The target is a DUF5082 domain-containing protein from Bacillota, or possibly one domain of it: MASSSYYYNLYLKKKREVDDYEDNIRDLERILNRLGDMQGEIWDVNFEYEDLTHDLNKGVRHNSIFTSQANTHLNKKEKSVSQDRNLSRTQDGLEDEISRLNQLLNQAISSRDYYYSKYKAKKAEERAELARKLFGGG

The starting design is an 81-residue minibinder: DDDDDDDDELVKELKEEGRDIAKFIKKVIDKSKGNSAIDKLFSKQADRLLKRLGDSDDVERVAFAADNLKLLAERAIRRLS

Backbone model:
């Protein structure tokens, strides 16, 4: 037996779901932005390594003492490239999750609006029924 | 001198390609009408790489920036799908 209160309670449940999805999406967007900043820092480090490697190759081509420093530099660059690739994979995953949550949010918004519409229609029916009882012989 | 011609031409080509890719990324994001935080991320990352593309005449640095612009464009295309 569907009353206006039944639809209003369903509306309230969906309204809370909408709020929860919105909060979760905002949190993930914040994390995504922080990962973008980290990736920019890694790009800056890689640019510094390119410059340092170029200078080291000029300086050490005739000097074996600095060969070990060049190898250490290359090892740090390789780790930095690996970290950049991991961040891109994490960004892809967060972007996919944000897209999935937006789809669920849109579904929840549609359900919320549907239940509110049913509530309004049922409330009008209940008011009309009451009016008929009061004026029709009541 | 003679080395200027070879490196200068390659750097010029890489910069032009990188600039074209960055414009493409921004057009892709504008058409997406998607999540604004994701759009801002791609725009910010494209701008970072564009700055590095323009700040150097070193072929390795310019190629690095151009290569990462290509990767960013591939990610941006996936976002529109």
């Amino acid at each position: 037996m569907a009353s206006s209160s039944y639809y209003y309670n369903l509306y309230l449940k969906k309204k809370r779901e909408v709020d929860d999805y919105e909060d979760n999406i905002r949190d993930l967007e914040r994390i995504l932005n922080r990962l973008g900043d980290m990736q920019g820092e890694i790009w800056d480090v890689n640019f510094e390594y390119e410059d340092l490697t170029h200078d080291l190759n000029k300086g050490v081509r005739h000097n074996s003492i600095f060969t070990s420093q060049a190898n250490t530099h290359l090892n740090k660059k390789e780790k930095s490239v690996s970290q950049d690739r991991n961040l891109s994979r994490t960004q892809d995953g967060l972007e996919d999750e944000i897209s999935r949550l937006n789809q669920l949010l849109n579904q929840a918004i549609s359900s919320r609006d549907y239940y509110y519409s049913k509530y309004k229609a049922k409330k009008a029916e209940e008011r009309a029924e009451l009016a008929r009882k009061l004026f029709g012989g009541g | 001198d003679d080395d200027d011609d070879d490196d200068d031409e390659l750097v010029k080509e890489l910069k032009e390609e990188g600039r074209d890719i960055a414009k493409f990324i921004k057009k892709v994001i504008d058409k997406s009408k998607g999540n604004s935080a994701i759009d801002k991320l791609f725009s910010k990352q494209a701008d970072r790489l564009l700055k590095r593309l323009g700040d150097s005449d070193d072929v390795e640095r310019v190629a690095f920036a151009a290569d990462n612009l290509k990767l960013l464009a591939e990610r941006a295309i996936r976002r529109l799908s």

The site is helical and rich in acidic residues, among them Asp37, Asp44, Asp51, Asp92 and Glu95. It also offers the aromatic rings of Trp43 and Phe47 and the aliphatic side chains of Leu32 and Ile98. The binder meets it mainly with helices 2 and 3.

Every structure and outcome here is computed, and none is measured. Each mutant is built on and compared with the template, the best design so far.

With R52H on the binder, predicted affinity decreases relative to the template. Arg52, in helix 2, forms a salt bridge with the target's Asp44 and rests against Phe47. Histidine is shorter and mostly neutral, so it may give up the bridge without a good replacement, although the mutant cannot be placed reliably on the target.

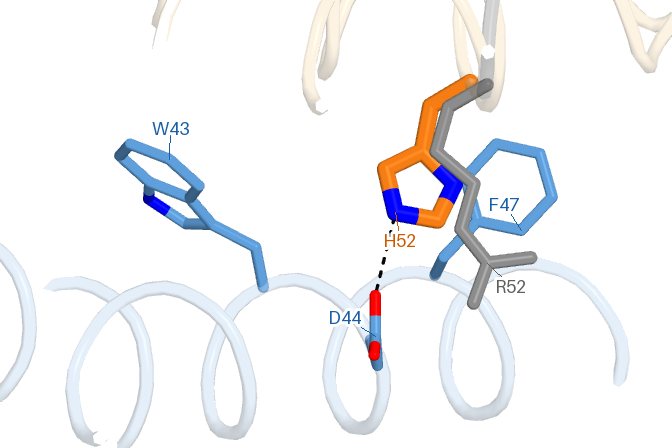
R52H near the target's Trp43, Asp44 and Phe47, with the old side chain gray, the new one orange and target residues blue. Throughout, dashed lines are the polar contacts of just the one model drawn; the discussion ignores those that don't recur across predictions.

K44N/R48L behaves in the model as a severely compromised binder. Both positions lie in helix 2 and pair with the target's Asp37. Lys44 also hydrogen-bonds to Asn33, while Arg48 bonds to the Gly36 backbone and lies over Gly40. No dependable binding mode emerges, plausibly because neither new residue offers Asp37 a positive charge.

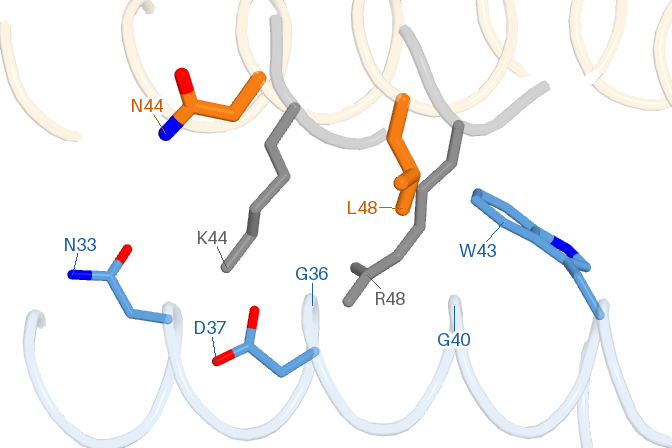
K44N/R48L beside the target's Asn33, Gly36, Asp37 and Gly40.

Given R75Q/R79E, the mutant is expected to fall far short of the template. These helix 3 arginines form salt bridges with an acidic cluster on the target, Arg75 with Asp92 and Glu95, and Arg79 with Glu95 and Asp96. The mutant's placement is uncertain, but neutralizing one charge and reversing the other probably trades attraction for repulsion.

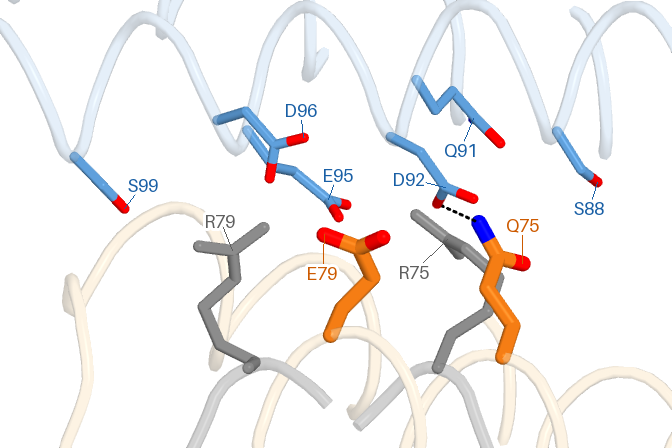
R75Q/R79E with the target's Gln91, Asp92, Glu95 and Asp96.

The binder with R48L alone is predicted to underperform the template. Leucine cannot reproduce the arginine's bonds to the target's Gly36 and Asp37, and the model settles on no clear arrangement. The loss is smaller than with K44N/R48L, which suggests that Lys44 makes its own contribution.

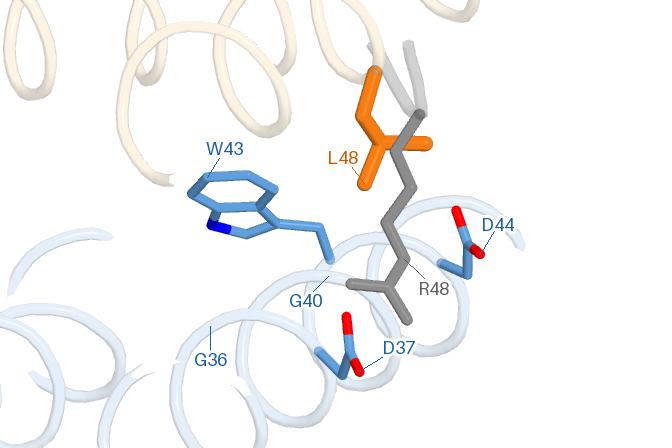
R48L near the target's Gly36, Asp37, Gly40 and Trp43.

According to the prediction, R52D makes the binder much worse at holding the target. Aspartate puts a negative charge where arginine paired with the target's Asp44, and has little nonpolar surface for Phe47. Repulsion could explain why it fares worse than histidine, though no trustworthy complex is available to confirm this.

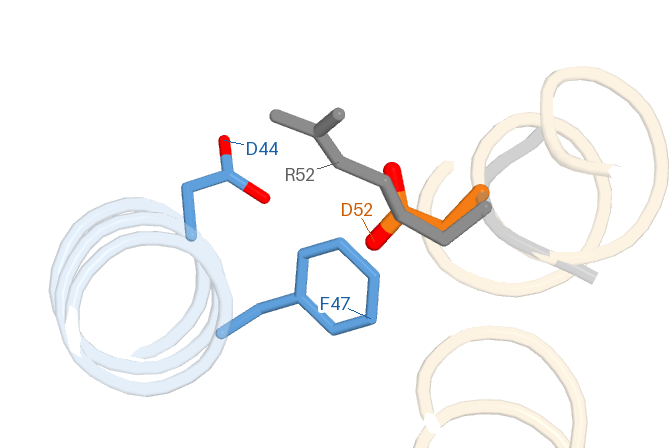
R52D beside the target's Asp44 and Phe47.

With L49P/A65E, computed affinity drops sharply. The binder's Leu49 lies against the target's Trp43, and Ala65, in helix 3, grazes Phe47. Proline may distort helix 2, while glutamate brings bulk and charge to an aromatic surface. The mutant's position is unresolved, and either mutation could be responsible.

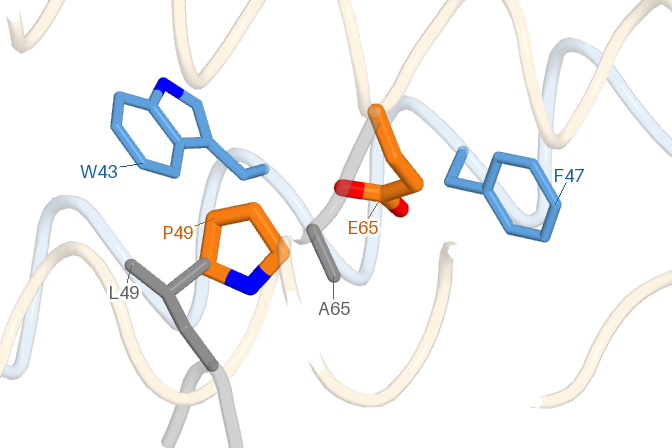
L49P/A65E with the target's Trp43 and Phe47.

R52L/E60D behaves as an improved binder in the prediction. Leu52 gives up the bridge to the target's Asp44 but covers Trp43 as well as Phe47, and the binder's Arg48 takes over the pairing with Asp44. In helix 3, Asp60 sits against the target's Glu50 and His54, where Glu60 only brushed Glu50. Leucine plausibly suits the aromatic patch, but the credit cannot be divided. Both mutations enter the template.

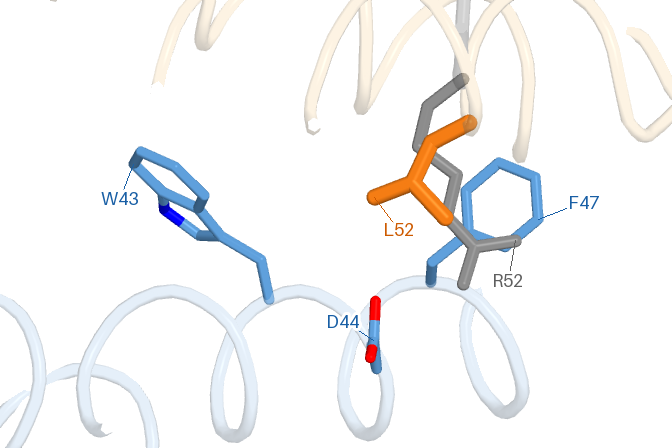
R52L beside the target's Trp43, Asp44 and Phe47.

Given F64Y/R75A, the mutant is expected to bind less well than the new template. In helix 3, Tyr64 retains the phenylalanine's contacts with the target's Trp43, Asn46, Phe47 and Glu50 and adds a hydrogen bond to Asn46. Ala75 makes no lasting contact, leaving behind the bridges to Asp92 and Glu95. That loss is the likelier cause.

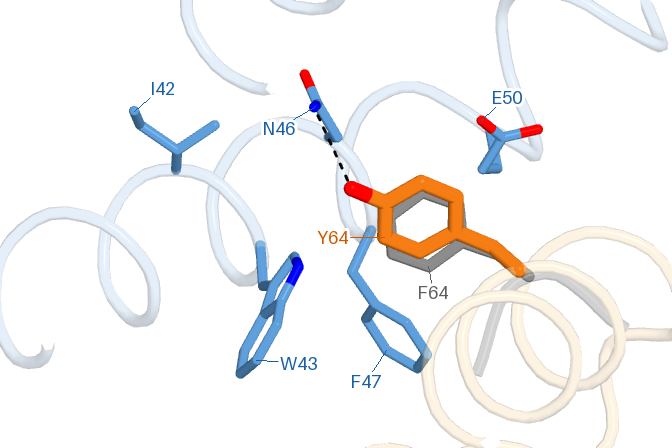
F64Y among the target's Trp43, Asn46, Phe47 and Glu50.

The binder with K44N/R75M is predicted to underperform the template by a wide margin. It loses the charges that engage the target's Asp37 from helix 2 and Asp92 and Glu95 from helix 3. Methionine keeps much of arginine's length but cannot form a salt bridge. No reliable complex results, perhaps because separate acidic patches lose partners at once.

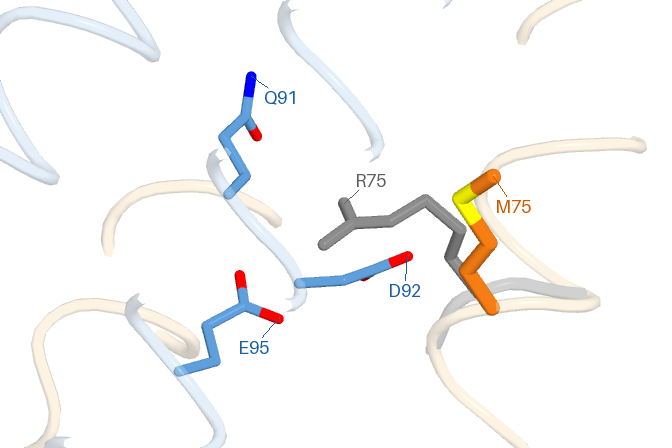
R75M, with the mutant laid onto the earlier design's pose, near the target's Gln91, Asp92 and Glu95.

According to the model, I38N/L52T greatly weakens the binder's hold. Asn38, in helix 2, still touches the target's Glu95 as isoleucine did, but the binder's nearby Asn35 loses Glu29 and Ile98. Thr52 keeps Phe47 and no longer reaches Trp43. Both replacements are more polar, so reduced hydrophobic contact is a reasonable explanation.

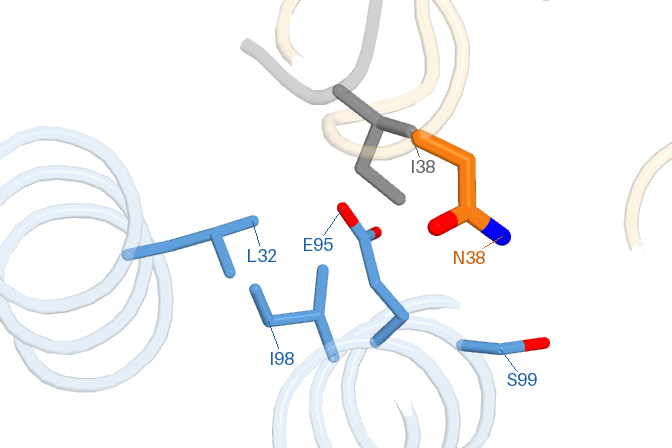
I38N near the target's Leu32, Glu95 and Ile98.

With Q45R, predicted affinity falls steeply. Gln45, in the middle of helix 2, hydrogen-bonds to the target's Gln39 and Gln91 and leans on Trp43. The mutant has no well-defined placement, but arginine may be too long for this close polar fit. A positive charge is not automatically useful against an acidic target.

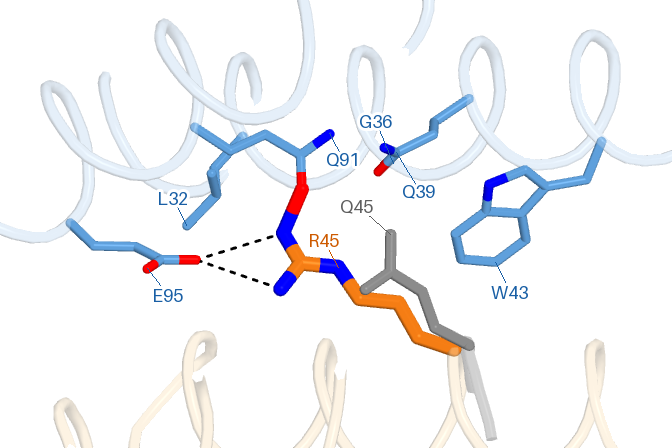
Q45R among the target's Gly36, Gln39, Trp43 and Gln91.

R48F behaves in the model as roughly equivalent to the template. The salt bridge to the target's Asp44 disappears, while the ring lies across Gly40, Trp43 and Asp44. Its broad face may make up for the charge in a way that leucine, on the earlier template, could not. Arg48 is retained.

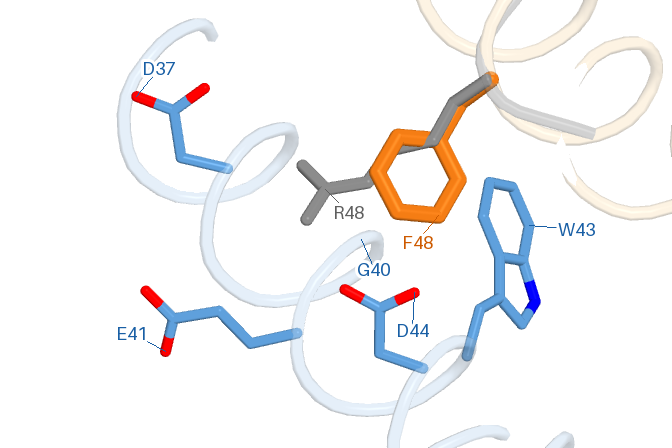
R48F with the target's Gly40, Trp43 and Asp44.

Given F42Q, the mutant is expected to fall short of the template. Phe42, in helix 2, only skims the target's Glu95, whereas Gln42 hydrogen-bonds to it. Elsewhere contacts are both gained and lost, with the binder's Lys44 releasing Asn33 and Phe64 leaving Phe47. The local bond does not explain the result; the ring may help support the binder's own helices.

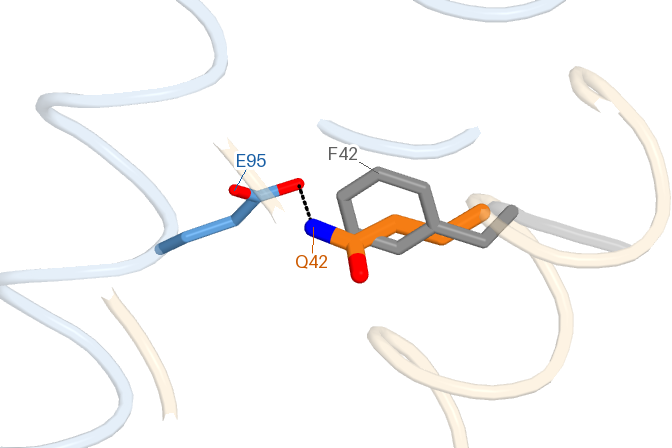
F42Q beside the target's Glu95.

The binder with L41V/F64Y is predicted to outbind the template. Val41, in helix 2, preserves leucine's contact with the target's Leu32, and the binder's Phe42 settles against Glu95. Tyr64 again adds a hydrogen bond to Asn46, this time with Arg75 intact, which supports blaming R75A for the earlier decline. Neither mutation is tested alone, and both are carried forward.

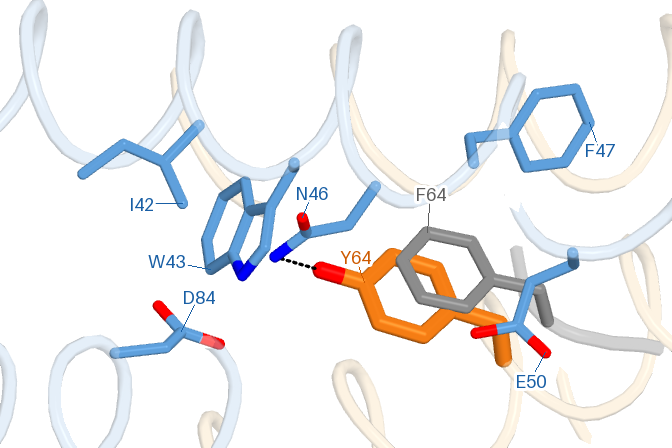
F64Y near the target's Trp43, Asn46, Phe47 and Glu50.

According to the prediction, N68K makes the binder better at holding the target. Asn68, in helix 3, touches and hydrogen-bonds to the target's Trp43. Lysine gives up that bond but stays against the ring and reaches Asp84 to form a salt bridge. A long hydrocarbon stem ending in a charge appears to suit both neighbors, and Lys68 joins the template.

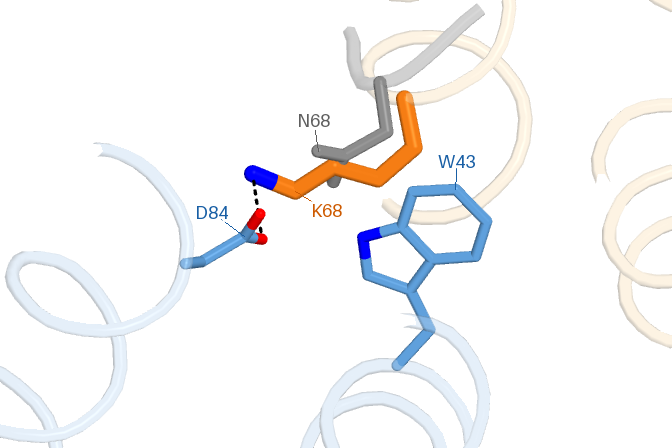
N68K with the target's Trp43 and Asp84.

With R61K/Y64F, computed affinity about matches the template's. Arg61, in helix 3, bridges to the target's Glu48 and Asp51 and bonds to the backbone of Phe47 and Glu48. Lys61 still touches Phe47 and Glu48 but loses these polar links, and Phe64 loses the bond to Asn46. The contacts do not explain the tolerance, which cautions against crediting the tyrosine hydroxyl for the earlier gain. The template is unchanged.

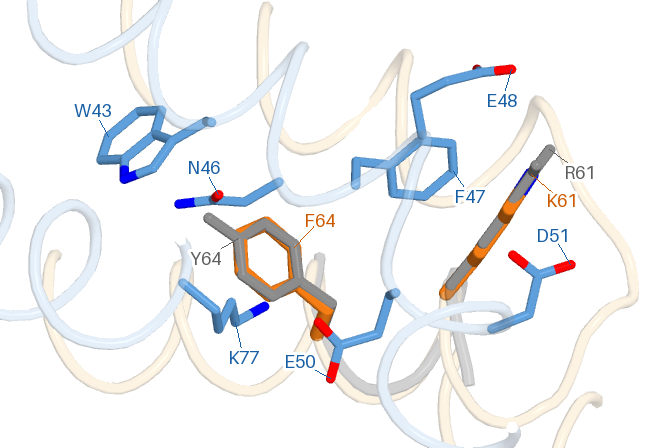
R61K/Y64F among the target's Asn46, Phe47, Glu48 and Asp51.

The best design carries L41V/R52L/E60D/F64Y/N68K. Its interface is modelled with confidence, and it is predicted to bind far better than the starting design: DDDDDDDDELVKELKEEGRDIAKFIKKVIDKSKGNSAIDKVFSKQADRLLKLLGDSDDVDRVAYAADKLKLLAERAIRRLS

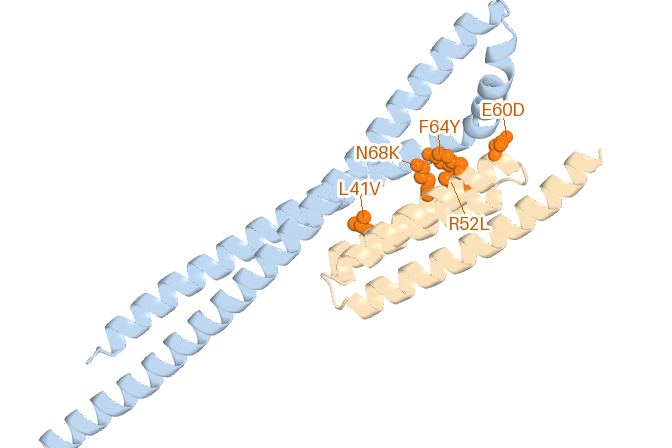
The final complex, with the target pale blue, the binder pale orange and side chains that differ from the start as orange spheres.

The predictions favor a binder that covers the target's Trp43 and Phe47 with nonpolar side chains: leucine at binder positions 49 and 52 and either aromatic ring tried at 64. Toward the target's Leu32 and Ile98, they favor the binder's hydrophobic Ile38 and Val41, with Phe42 alongside. Binder position 45 prefers glutamine to arginine.

Around this core, the favored design sets positive charges opposite the target's acids: Lys44 against Asp37, Lys68 against Asp84, and Arg75 and Arg79 against Asp92, Glu95 and Asp96. Of these, only Lys68 is tested in isolation. Binder position 48 accepts arginine or phenylalanine, and 61 appears to accept arginine or lysine.

The predictions argue against removing the charges at binder positions 44 and 75, placing acids at 52, 65 or 79, introducing proline into helix 2, and exchanging the hydrophobic residues at 38, 42 or 52 for polar ones, although several of these warnings rest on paired mutations.